Client: The site on my target, a DUF559 domain-containing protein from unclassified Eubacteriales, features a helix tyrosine flanked by acidic residues.

Target: MFYLEARELARKLRKEQTKSEKVFWEIVRGRKFCNLKFFRQHLIKIEYYGQERYFIADFYCEEKKIVIEIDGSIHDKTKEYDKLRDHLITTLGIKVIRIKNEELTAKEKLINTISQKLDVPLSFREGLGVSPR

Starting minibinder: MDLFEILRRSAEIFPPDVRRIMLRMVRLAAAGELSLAEAERLFRELKAAVARNPNISSHGSKRIWYQGLDLLRLADQRDRARQ

The two are predicted to dock like this:
Amino acid sequence: MFYLEARELARKLRKEQTKSEKVFWEIVRGRKFCNLKFFRQHLIKIEYYGQERYFIADFYCEEKKIVIEIDGSIHDKTKEYDKLRDHLITTLGIKVIRIKNEELTAKEKLINTISQKLDVPLSFREGLGVSPR
Amino acid sequence: MDLFEILRRSAEIFPPDVRRIMLRMVRLAAAGELSLAEAERLFRELKAAVARNPNISSHGSKRIWYQGLDLLRLADQRDRARQ
């Protein structure tokens, strides 16, 4: 029941990308960013104290063990729940990186943000034909 | 802050019809009165309410879905403990 529900939601979300998700995807798809492979709306299964939990990452990179969440602003009302969720994801050794919509309007700023949080030098990416404006 | 308070506060940002269903599930769970059968019925209603709100963001949909499944797990655990 729970796995099938999670899988169906992930499939729906892959078909219905937001504008912000499309901007991020164009930067990273096809290994265009630091030769890293990203997956969209990636289902993550967590076994925690005998209970299965499922989370769907906006973007996931296995090579760096990171989740990217687009427009995942933390509100005062939701921050405790968001912390619980992020904690569960970190039990798999996965880092959660949140990128605001505002950060997607300037490609250079986004590349800098991702590189810093991924611990990947900017000069490595420049050889792949990405030219920020 | 306990789990039910966390869920209640998080639900405050949901659309009104989604929020109403979620808060009913939370109240019943906190009182030990949420059976798995009732939780499954309310989860189906929750999914229908989400479908009626096409402007919910992907993050909003995920948050609603995650919280609904948390309540289903609590109800299932309650029913197994009573058997």

Consultant: That is the target's Tyr81, met by the binder's first and fourth helices. Every structure and binding effect here is computed, not measured.

Client: What does S58K+Y66W do to the binder?

Consultant: It scores level with the start, which remains the working design. Lys58 adds a salt bridge to target Glu21, while Trp66 keeps the tyrosine's packing but loses its hydrogen bond to the backbone of target Ile56. The effects may cancel.

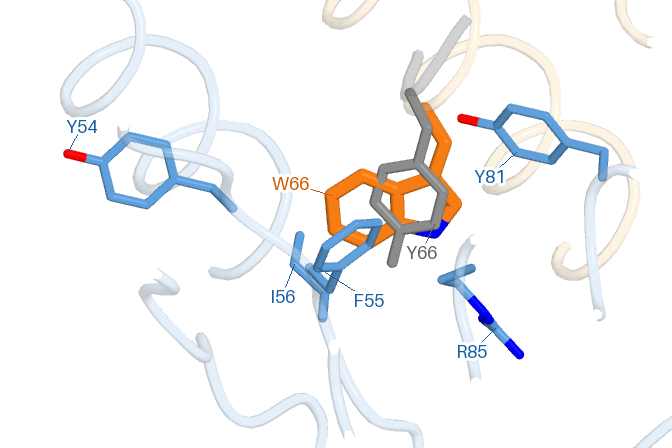
Y66W near target Phe55, Ile56, Tyr81 and Arg85, with the old side chain gray, the new one orange and target residues blue. Throughout, dashed lines are the polar contacts of just the one model drawn; the text counts only contacts that most of the models share.

Client: And Q67M?

Consultant: No predicted change, so it is not kept. Methionine rests against target Tyr81 much as glutamine does.

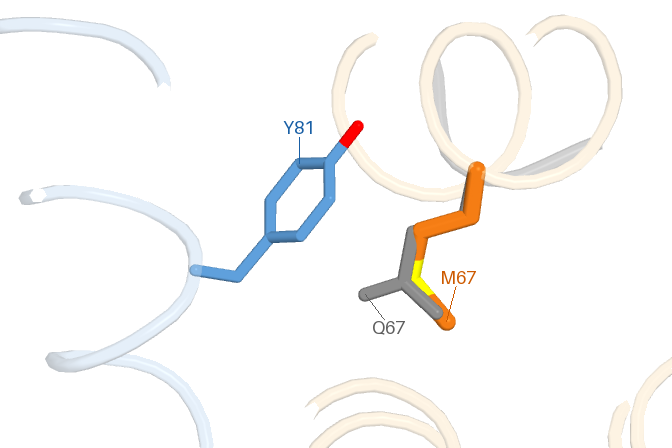
Q67M beside target Tyr81.

Client: What about I6S+W65Y+Q77E?

Consultant: It scores below the start. Ser6 gives up isoleucine's packing on target Glu80 and Tyr81, and Tyr65 holds target Leu9 but loses Glu5 and Ala6. Glu77 still hydrogen-bonds to target Gln51, so the smaller side chains are the likelier cause.

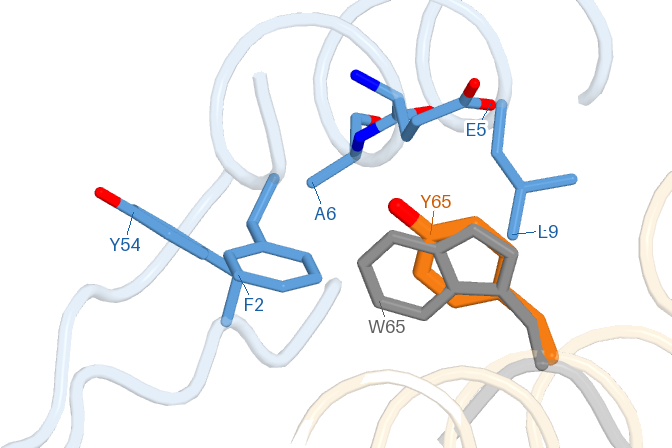
W65Y near target Glu5, Ala6 and Leu9.

Client: How does G60D fare?

Consultant: It is a predicted gain and becomes the working design. Neither residue touches the target steadily, so contacts don't explain it. Replacing a flexible glycine might steady the binder's fourth helix.

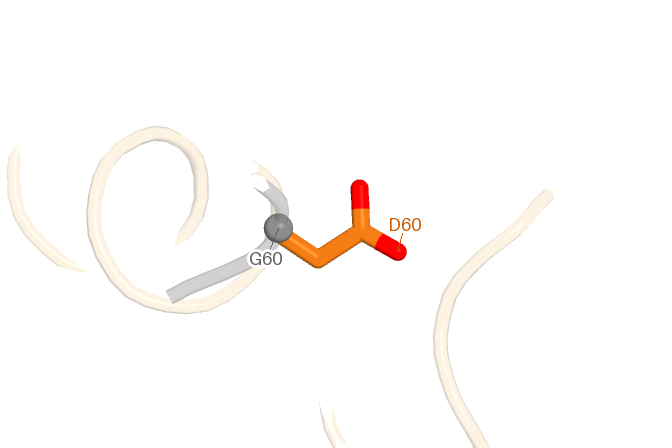
G60D, with no target residue close enough to draw.

Client: K62L?

Consultant: The modelled interface deteriorates sharply, and no reliable binding arrangement emerges. Binder Lys62 lies against target Leu13 and Ile56, hydrogen-bonds to Gln41 and the Ile56 backbone, and pairs with Asp58. Leucine is hydrophobic like lysine's stem, but lacks the charged tip that probably anchors the helix.

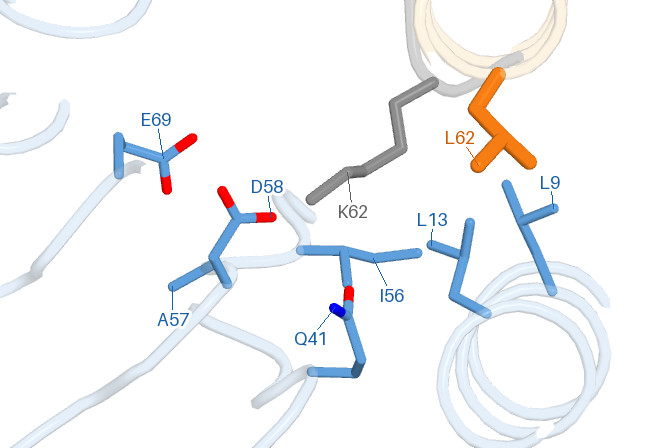
K62L among target Leu13, Gln41, Ile56 and Asp58.

Client: What comes of R9Y+S10A+Q67M?

Consultant: It scores about the same as the working design and is set aside. Tyr9 adds packing on target Lys77, and Met67 stays on Tyr81. Ala10 preserves serine's hydrogen bond to target Lys77, which runs between backbones and needs no hydroxyl.

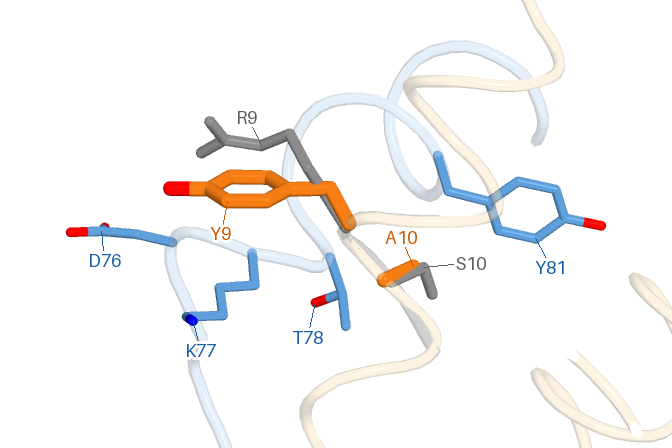
R9Y and S10A near target Asp76, Lys77 and Thr78.

Client: And S10A+R63A?

Consultant: This is expected to reduce affinity greatly. Ala10 again keeps its contacts, but Ala63 loses arginine's salt bridge to target Asp82 and its packing on Thr78. Binder His59 also loses hydrogen bonds to target Asp58 and Ile70. Since the previous design tolerates S10A, R63A is the likely cause.

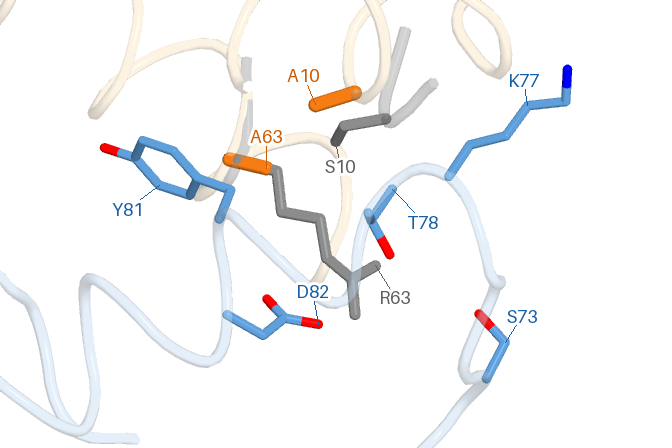
S10A and R63A near target Lys77, Thr78 and Asp82.

Client: How about Q67M+L69M?

Consultant: The modelled interface improves, and both mutations join G60D in the working design. The partners are unchanged: target Tyr81 for position 67 and Phe2 for 69. Binder Ser10 gains a hydrogen bond to the target's Lys77 backbone. Q67M alone is neutral in the starting design, hinting that flexible Met69 fits the Phe2 ring better, though L69M is never tried alone.

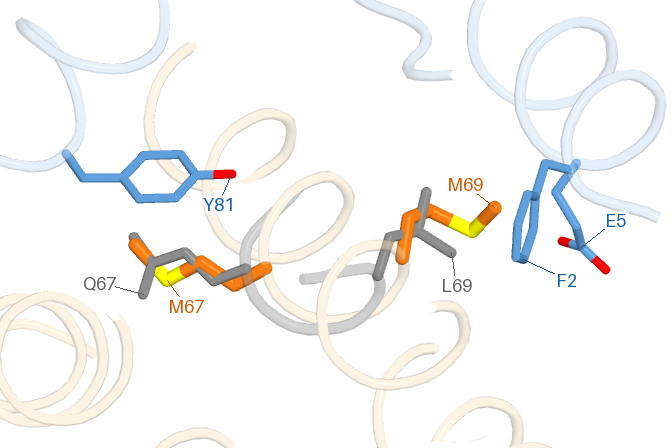
Q67M and L69M with target Tyr81 and Phe2.

Client: What happens with E40Q+S61T+L72M?

Consultant: It scores above the working design and replaces it. Gln40 settles against target Met1, Thr61 reaches Lys12, and Met72 stays on Phe2. New salt bridges join binder Lys47 to target Glu8 and binder Lys62 to target Glu69, though a few contacts go, including the bond to target Gln41. Broader packing may help, but no single mutation can take the credit.

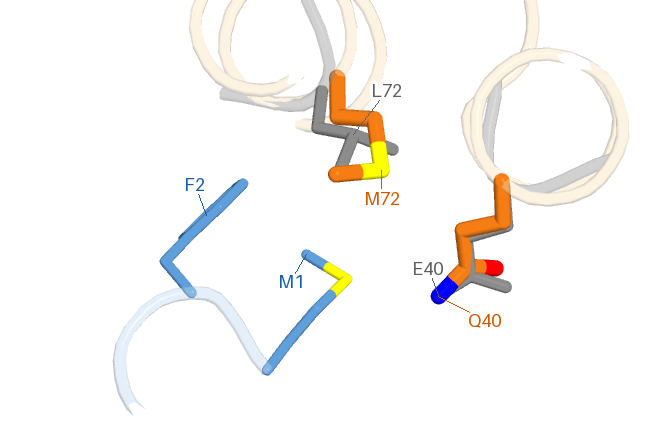
E40Q and L72M beside target Met1 and Phe2.

Client: I13M+R63Y?

Consultant: A predicted loss. Tyr63 spreads over more of the target, including Tyr81 and Arg85, but trades the Asp82 salt bridge for a hydrogen bond. Met13 leaves target His75 and Thr78, and binder Ser10 loses its backbone-to-backbone bond with target Lys77. The extra packing apparently cannot make up for these changes.

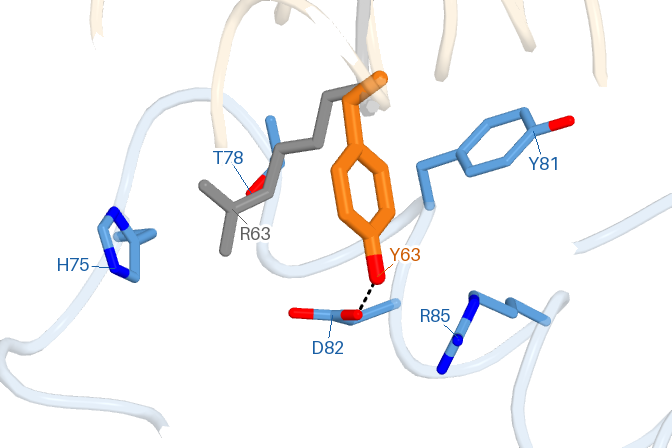
R63Y among target Thr78, Tyr81, Asp82 and Arg85.

Client: What does F43N+H59F+K62N give?

Consultant: It scores far below the working design. Asn62 is short and uncharged, and loses the salt bridges to target Asp58 and Glu69. Phe59 cannot make histidine's hydrogen bonds to target Asp58 and the Ile70 backbone, and Asn43 only grazes Glu5. All may contribute, though K62L suggests that losing the lysine could suffice.

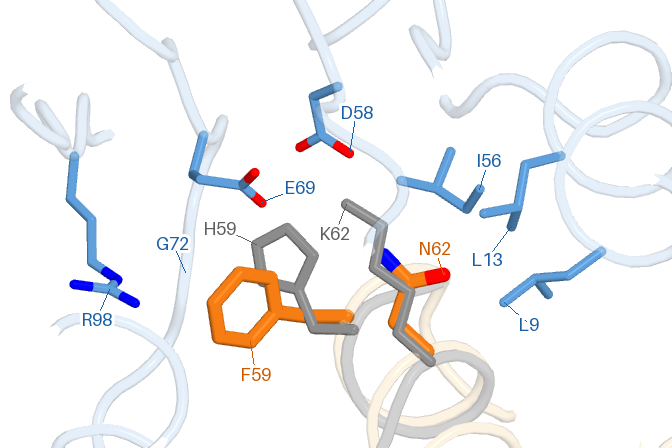
H59F and K62N near target Ile56, Asp58, Glu69 and Gly72.

Client: And F43I by itself?

Consultant: The modelled interface deteriorates. The phenylalanine ring leans on target Glu5, whereas the shorter isoleucine makes no lasting contact. The salt bridges to target Glu8 and Glu69 also disappear, so the ring may help seat its neighbours.

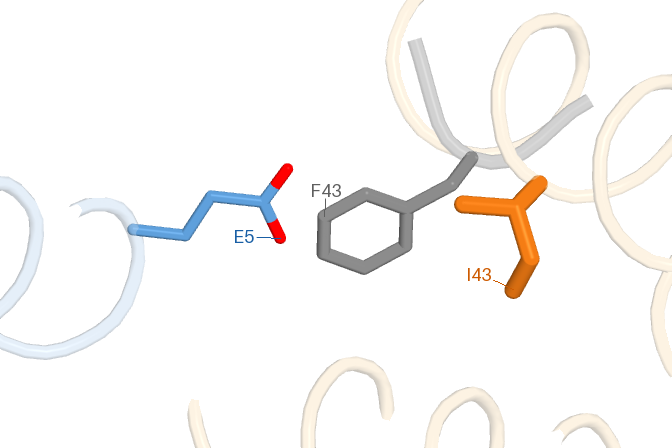
F43I near target Glu5.

Client: What about W65M+M67E+R73Q?

Consultant: A large predicted loss. Met65 retains target Leu9 but loses Glu5 and Glu8, and Glu67 puts a charge against Tyr81. Gln73 removes a positive charge beside target Arg53, yet also gives up packing there and a hydrogen bond to the Glu52 backbone. Any relief from repulsion seems outweighed.

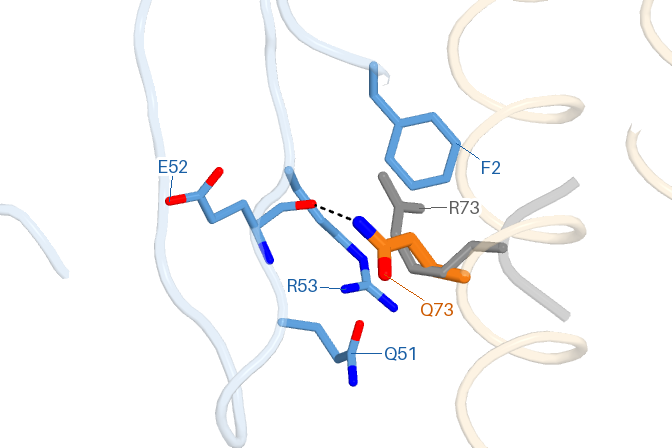
R73Q near target Phe2, Gln51, Glu52 and Arg53.

Client: How does I13L+K47R do?

Consultant: It is expected to reduce affinity, conservative as both mutations are. Leu13 keeps target His75 but loses Lys77 and Thr78. Arg47 is still positive, yet forms neither of lysine's salt bridges to target Glu5 and Glu8. Shape seems to matter as well as chemical class.

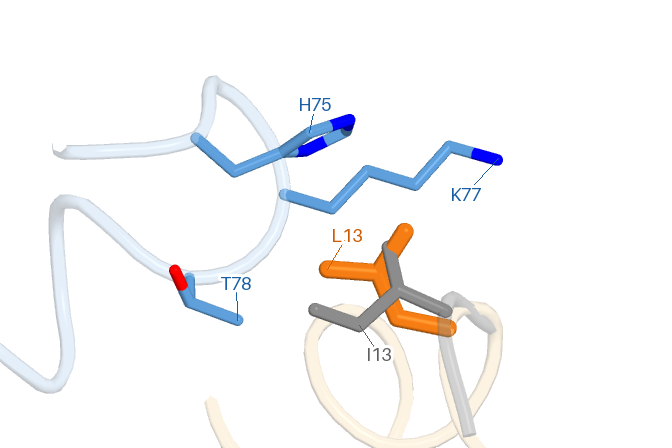
I13L beside target His75, Lys77 and Thr78.

Client: L3R+I13L+H59N?

Consultant: This design scores far below the working one. Position 3 goes from brushing target Leu84 to no stable contact, and Leu13 again misses Thr78. Asn59 keeps the bond to the target's Ile70 backbone and adds one to Asp71, but loses Asp58. These modest shifts don't fully explain so large a drop.

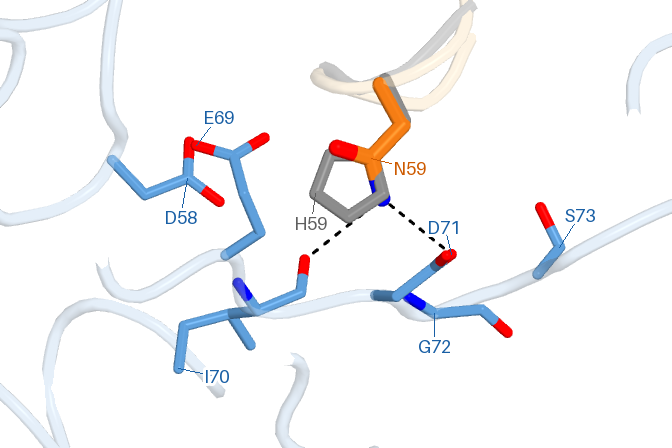
H59N near target Asp58, Ile70 and Asp71.

Client: And I6Y+Q40L+K62V?

Consultant: The predicted loss is severe, with no trustworthy placement of the binder, so the new contacts are unknown. The replaced Ile6 lies on target Glu80, Tyr81 and Leu84, and Gln40 on Met1. Valine cannot supply the salt bridges of binder Lys62, making it the main suspect given K62L.

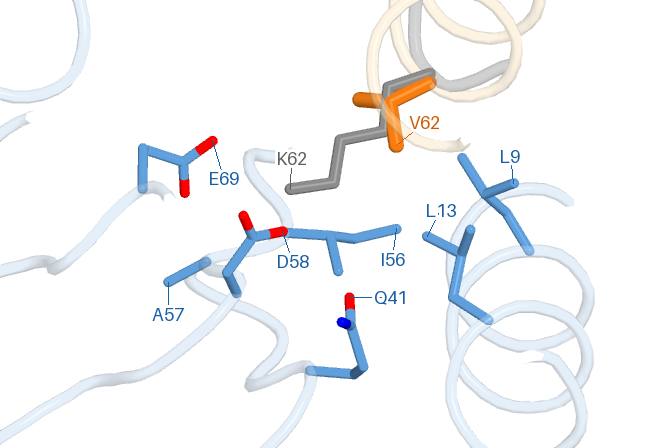
K62V laid onto the earlier design's pose, near target Leu13, Ile56, Asp58 and Glu69.

Client: What does F43Y+R63Y do?

Consultant: The modelled interface deteriorates. Tyr43 keeps its ring on target Glu5 and adds a hydrogen bond, while Tyr63 loses Thr78 and again replaces the Asp82 salt bridge with a hydrogen bond. Every design lacking binder Arg63 scores lower, which suggests the charge matters, although each carries another mutation.

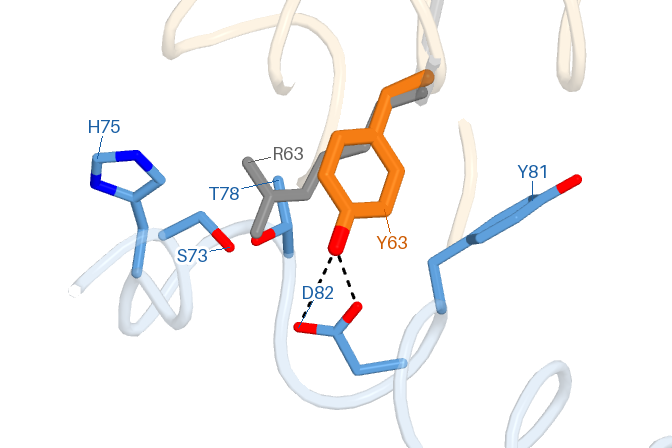
R63Y near target Thr78, Tyr81 and Asp82.

Client: Which design comes out best?

Consultant: The one carrying E40Q+G60D+S61T+Q67M+L69M+L72M. It scores far above the start, with a confidently predicted interface.

Final sequence: MDLFEILRRSAEIFPPDVRRIMLRMVRLAAAGELSLAEAQRLFRELKAAVARNPNISSHDTKRIWYMGMDLMRLADQRDRARQ

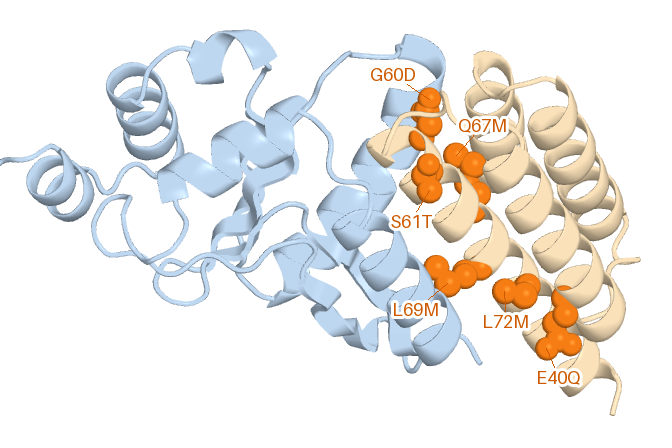
The final complex, with the target pale blue, the binder pale orange and side chains that differ from the start as orange spheres.

Client: So what does this target want from a binder?

Consultant: The predictions favor positive side chains that reach its acidic residues. The clearest is binder Lys62, facing target Asp58 and Glu69. Arg63 pairs with target Asp82, and Lys47 with Glu5 and Glu8, while His59 hydrogen-bonds to Asp58 and the Ile70 backbone.

They also favor large rings at binder 43 and 65, phenylalanine and tryptophan, against the target's first helix. Isoleucines at 6 and 13 cover the target stretch from His75 to Leu84, and Arg73 holds the Glu52 backbone. The best design adds methionine at 67 against target Tyr81 and at 69 and 72 against Phe2, plus Gln40, Asp60 and Thr61. Of those additions, only Asp60 shows a predicted gain alone.

The models argue against removing the charge at 62 or 63, shrinking the rings at 43 or 65, and replacing His59 or Ile13, though much of that evidence comes from combined mutations. Extra contacts elsewhere do not reliably make up for a lost salt bridge.